The starting design is a 76-residue minibinder with no reliably predicted position on its target, a deacetylase PdaC domain-containing protein from Bacillaceae. All structures and binding outcomes here are computed rather than measured.

Target: MRKFIYYFFIIIMTSSINMATFKNVNAGTKDEIQVNSLARHIKITEQKLNNAPIKYPQISGALNQAAQQKINNLLKQGAELANNNRLKLLEDEKEAKAKWDSSQGPWRPYEYVFTYKVLYNNLDKLSVIYNEYSYTGGAHGMTIGTTFNFDVKKGEVVPLSNLINGNTKPVQEYAYQQLQKKYKGYVLIKSPNEIDLTDKNRLWAFDHAGIKLIFKEYEVAAYAAGMPEVFIPIQVYQ

Starting binder: MAASEEDRERLKAALGEAEMEAKRAGRFGRFGSNREIDAEIKAAARRIYKEKFPDSPLASDPERFNREVDPLMKIV

Predicted starting complex, target first:
């Protein structure tokens, strides 16, 4: 079963590599980049934290430079918090390894992998996800996601409540139906009201003509379903 | 003896209930031990399976139960 861990790991790494590779292949001129990508999108560049294996996005070319700086500060802060989590995991490993009984088998090293993906970049809306994979023994690791959703003009975080504007029940019902359809056999929740749309850490992203809800591992479905996603058309919550 | 399709579906159901018990108990956090969580889920799945299907050969054979459930635990 380590092959499933490698497959999942490769997919996360491939997403980050694809962003960098696409930029390199098309980095001849800014005009060439615009011809090959969506109009009205903000430019994304990649930064690396000093002394950490954490690469994270930054934006450039925004009309409002103060808004750009606010967004870039939040993205960097998120990467710094992820590095603090990584360092804590490494410290926890030292304690766990010191207590390990070798009669149970050889020690299996802990793992931490940070990746990001740009989920949406159009019409002055930007959605980014950070994924932190950790392995602390057992059959597999776990991934914890964090989403950022920005108004690029204002340099502000957009809360999901601004979009669904009290239409919680229709969104829950639609999402529940889509989960049952898309992840048949893996859904663990038993009713739409178990979908928490008010959580400050609700994973979501802008999408074309709607939004995407993203669920943590085990949140709504068995581990085999990973981090489930459902598209919610704008008509459901407008 | 190889598990039947019915036994595999029963194992998946018991595993899903065990995973939901762990979720409700707050076992899926940033700094938990995956090894300890796996052991707890498997033990709960066996308990649930035995309660629901006491006449199944898997209910009375822990070694066979573990052989059948372990691939389902390894999803990656």

Each variant carries mutations in the binder and is compared with the current lead, initially the starting design.

## Variant 1: K23F and K74A

K23F in helix 1 and K74A in the C-terminal loop leave the predicted chance of binding about the same. Neither design settles into a reliable pose, so there are no contacts to compare. The starting design stays.

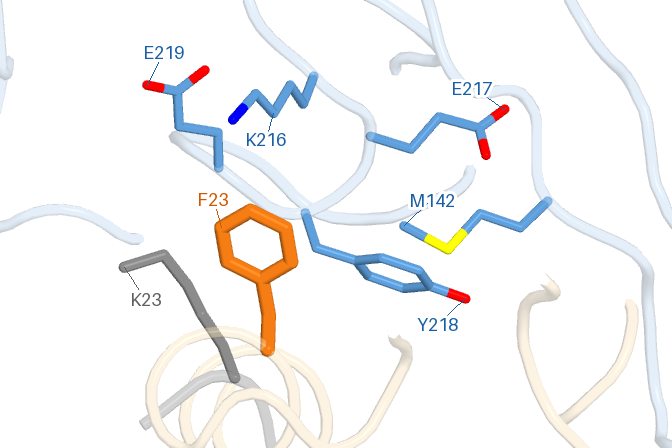
K23F near target M142, K216, Y218 and E219, with the old side chain gray, the new one orange and target residues blue. Only one of the repeated predictions is pictured each time, with dashes for its possible hydrogen bonds; the text follows the consensus of the predictions, so the two can differ.

## Variant 2: F28L and V76I

The loop mutations F28L and V76I are disfavored by the calculation and dropped. The binder's placement remains uncertain, so contacts cannot explain the decline.

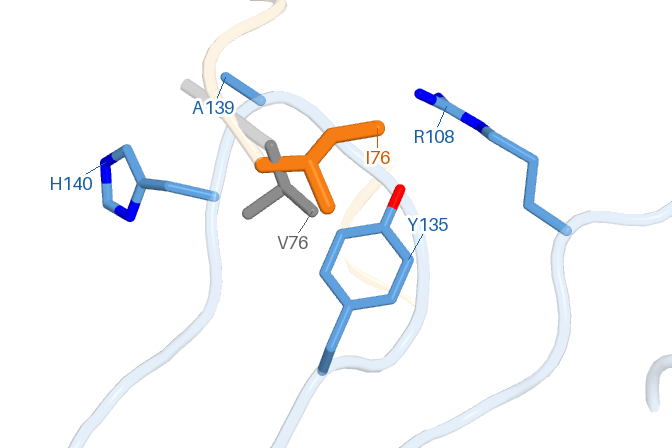
V76I near target R108, Y135, A139 and H140, with the old binder laid onto the new pose.

## Variant 3: K23Y

K23Y makes binding more likely, by the model, and gives a new current lead. The binder now takes a definite pose, with its Y23 against target Y218 and E219. Phenylalanine, tried alongside K74A, did not achieve this, suggesting that the site suits a ring bearing a polar group.

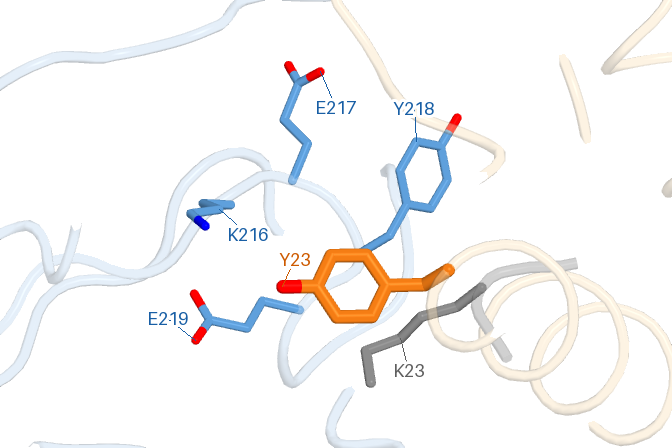
K23Y with target K216, E217, Y218 and E219.

## Variant 4: R24H and F28M

The calculation disfavors R24H in helix 1 combined with F28M in the following loop. In the current lead, R24 forms a salt bridge with target E194, and F28 rests on target M142 and Y218. The variant has no dependable pose; losing either the charge or the ring could be responsible.

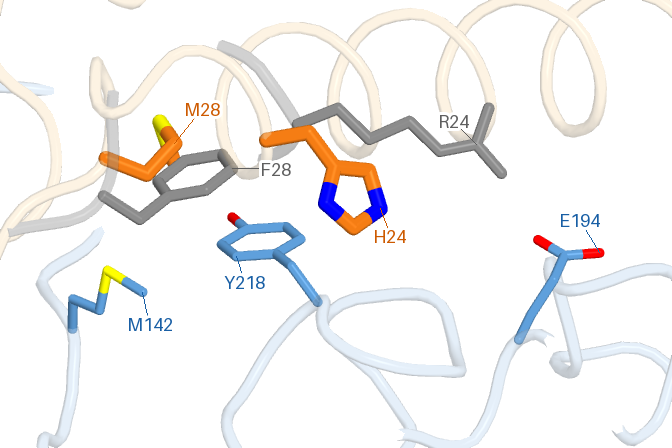
F28M and R24H with target M142, E194 and Y218.

## Variant 5: M20Q and F31M

With M20Q and F31M, the design is less likely to bind, by the model. Previously, helix 1 residue M20 lies against target L188 and V220, and loop residue F31 against target N85 and K88. The pose now becomes uncertain, perhaps because glutamine suits a hydrophobic patch poorly or because methionine lacks the ring's flat surface.

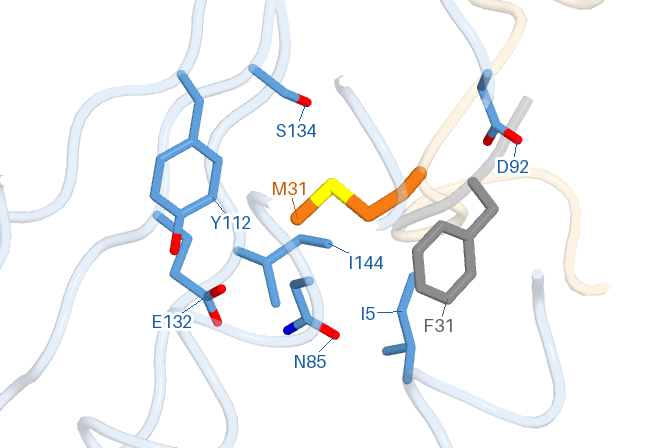
F31M with target residues including N85, D92, E132 and I144.

## Variant 6: F28Y

F28Y alone is neither favored nor disfavored by the calculation, and is not kept. Tyrosine covers target M142 and Y218 as phenylalanine does, so its hydroxyl appears tolerated. Elsewhere, binder N34 loses a hydrogen bond to the backbone of target T136.

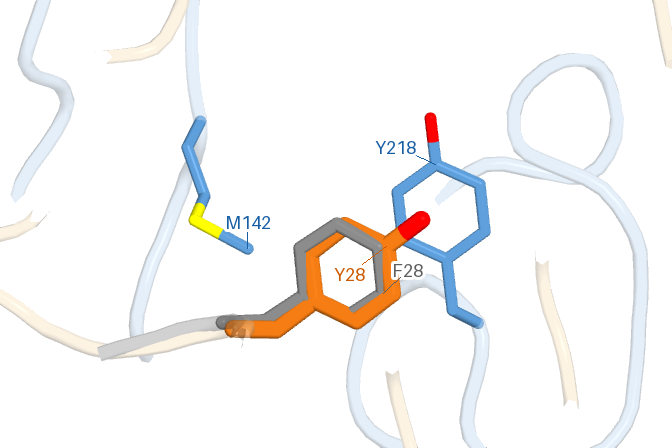
F28Y with target M142 and Y218.

## Variant 7: Y23N and D38L

Y23N, paired with D38L in helix 2, is strongly disfavored by the calculation. The mutations remove both the ring that meets target Y218 and E219 and the carboxylate that hydrogen-bonds to the backbone of target A139. No reliable pose remains, and the two effects cannot be separated.

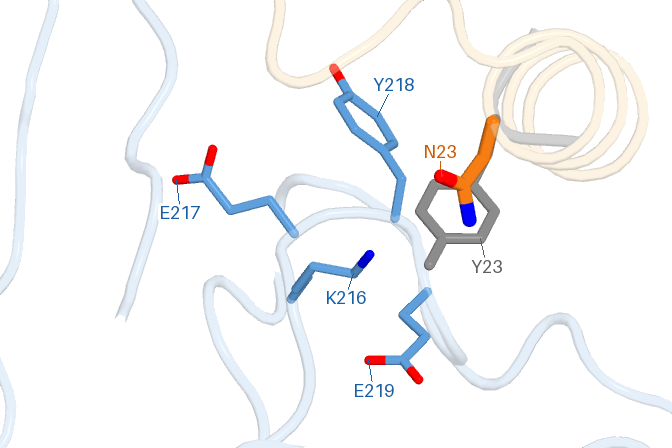
Y23N with target K216, E217, Y218 and E219.

## Variant 8: K74A

With K74A alone, the model finds binding about as likely as before, and the current lead stands. The lysine only grazes target A139, and alanine grazes target A139 and H140, so there seems little to gain or lose.

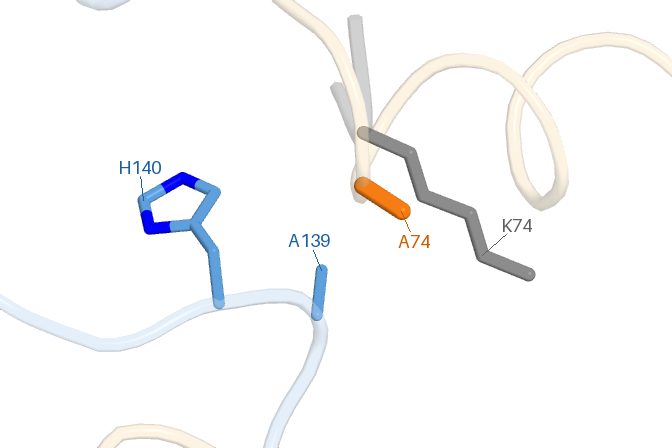
K74A with target A139 and H140.

## Variant 9: E19N and M20A

The helix 1 mutations E19N and M20A make binding far more likely, by the model, and both are carried forward. Asparagine keeps glutamate's contact with target Y218, while alanine gives up methionine's packing against target L188 and V220. Binder I75 gains a backbone-to-backbone hydrogen bond with target A224, but binder R24 loses its salt bridge. Removing a negative charge near target E219 may help, though these mixed contacts do not explain so large a gain.

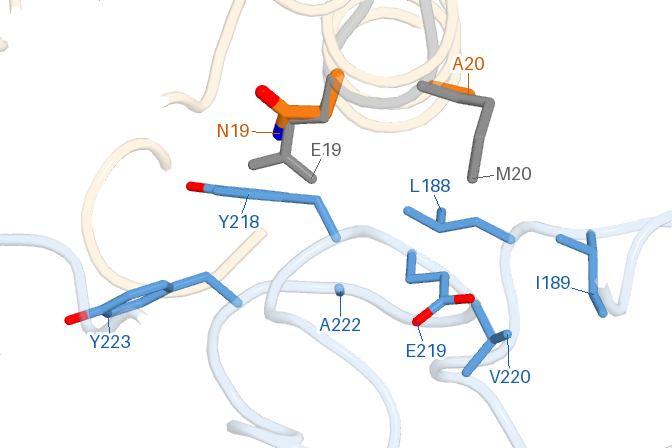
E19N and M20A with target residues including L188, Y218, E219 and V220.

## Variant 10: F28Y and N34L

F28Y together with N34L in helix 2 is favored by the calculation, and this variant becomes the current lead. Binder residue 28 keeps its partners. Leucine gives up asparagine's side-chain hydrogen bonds to target T136, retains the backbone ones, and nestles against target G141 and M142. Binder D38 also gains contact with target G138. Since F28Y was neutral earlier, leucine's nonpolar packing is the likelier cause, though it is not tested alone.

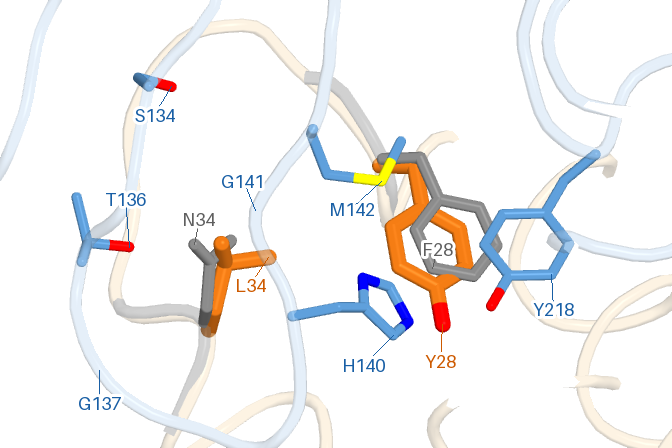
N34L and F28Y with target residues including T136, G141, M142 and Y218.

## Variant 11: R35E and V76I

R35E in helix 2 and V76I at the C terminus leave the design far less likely to bind, by the model. Arginine lies against target W100 and G137, whereas glutamate only brushes target G137 and G138. Binder L34 also loses its backbone-to-backbone bond with target T136. Binder residue 76 keeps its backbone bond to target Y223, which points tentatively to the lost arginine–tryptophan contact.

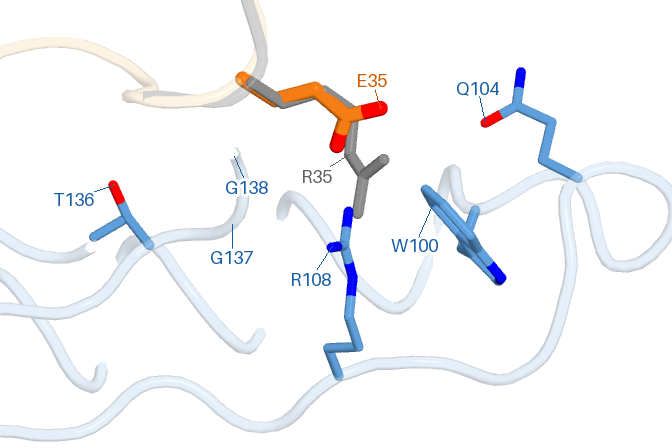
R35E with target residues including W100, T136, G137 and G138.

## Variant 12: A20L and S33D

The calculation favors A20L with the loop mutation S33D, and both enter the current lead. Leucine reaches target L188 and I189, where alanine made no steady contact, while aspartate, like serine, hardly meets target T136. Binder R24 regains its salt bridge to target E194, and binder L34 gains contact with target Y135 but loses its backbone-to-backbone bond with target T136. Covering the hydrophobic patch plausibly contributes.

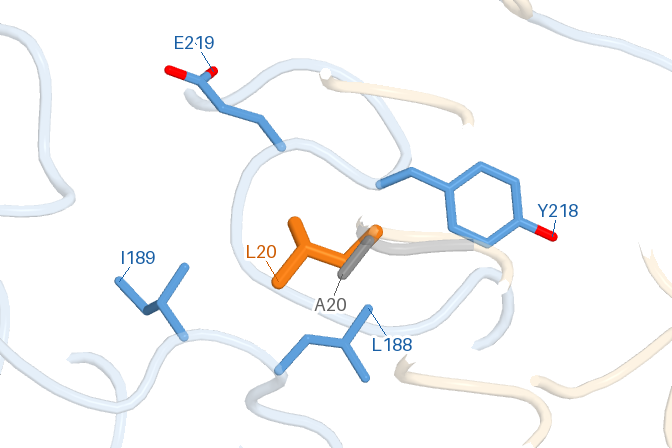
A20L with target L188, I189, Y218 and E219.

## Variant 13: R35F and M73E

Combining R35F with M73E in helix 3 makes binding far less likely, by the model. The current lead sets R35 against target W100 and G137, with M73 just skimming target A139 and H140; the variant cannot be placed reliably. A ring may be a poor substitute for arginine's long, cationic side chain, but the new glutamate could also be responsible.

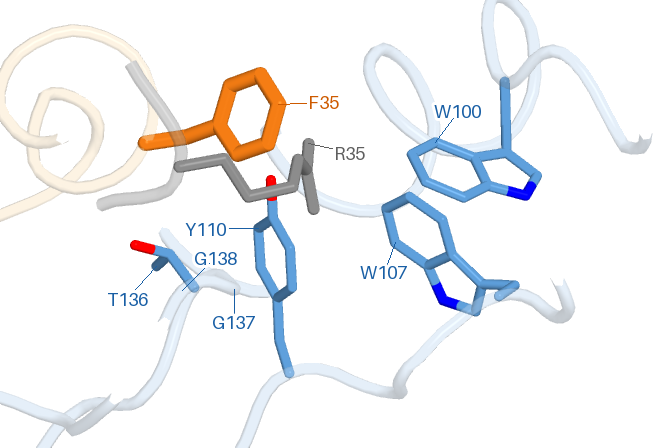
R35F with target residues including W100, W107 and G137.

## Variant 14: I41V and K74A

I41V in helix 2, joined by K74A, is favored by the calculation, and both are kept. Neither side chain at binder position 41 steadily touches the target. At binder position 74, lysine's packing against target A139 gives way to light contact with target A139, H140 and Y223. Binder N19 gains a hydrogen bond to target Y218. The local contacts do not explain the gain, which may reflect a subtle repositioning.

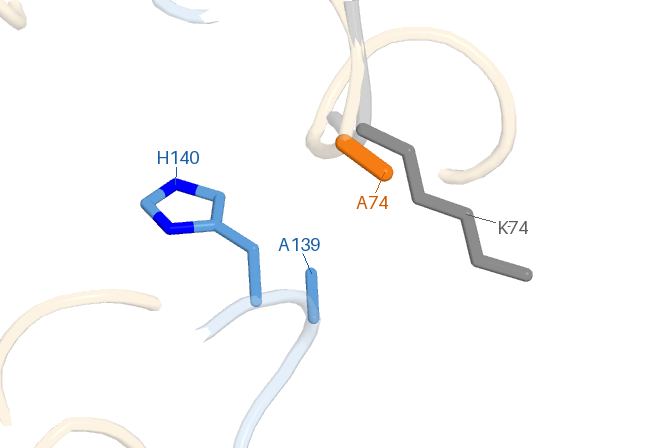
K74A with target A139 and H140.

## Variant 15: L20A and Y23H

L20A and Y23H together are disfavored by the calculation and discarded. Histidine preserves tyrosine's contacts with target K216, Y218 and E219, but alanine no longer reaches target L188 and I189. The salt bridge from binder R24 to target E194 disappears, as in variant 9, suggesting that a larger side chain at binder position 20 helps hold it in place.

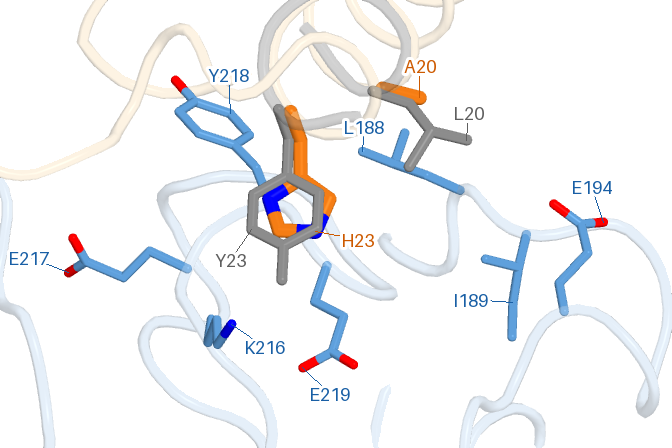
Y23H and L20A with target residues including L188, I189, E194 and Y218.

## The final design

Variant 14 is the best overall, with a confidently predicted interface, and is far more likely to bind than the start, by the model. It carries E19N, M20L, K23Y, F28Y, S33D, N34L, I41V and K74A.

Final binder: MAASEEDRERLKAALGEANLEAYRAGRYGRFGDLREIDAEVKAAARRIYKEKFPDSPLASDPERFNREVDPLMAIV

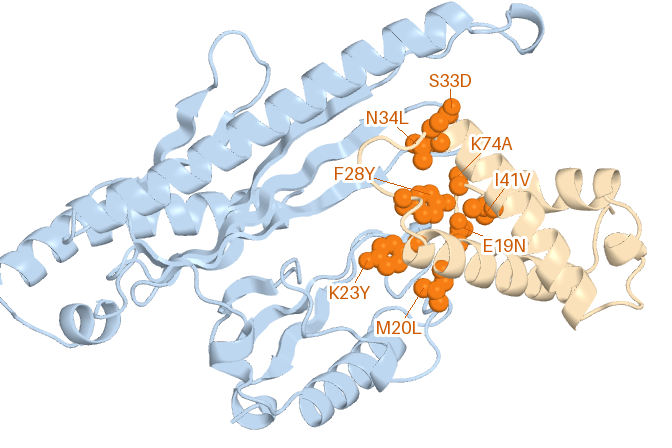
The final complex, with the target pale blue, the binder pale orange and side chains that differ from the start as orange spheres.

On binder helix 1, the predictions favor tyrosine at 23 against target K216, Y218 and E219, the only gain traced to a single mutation. Around it, they favor asparagine at 19 beside target Y218, leucine at 20 on target L188 and I189, and arginine at 24 opposite target E194.

In the binder's next loop, either phenylalanine or tyrosine serves at 28, and F31 meets target N85 and K88. Binder R30, never varied, forms a salt bridge with target E132. On helix 2, the predictions favor leucine at 34 against target M142, arginine at 35 against target W100, and aspartate at 38 bonding to the backbone of target A139. The binder's backbone adds hydrogen bonds from positions 32 and 34 to target T136, and from 75 and 76 to target A224 and Y223.

The changes to avoid, each tested only as part of a pair, are replacing the binder's arginines at 24 and 35, removing its rings at 23, 28 or 31, and putting leucine at 38.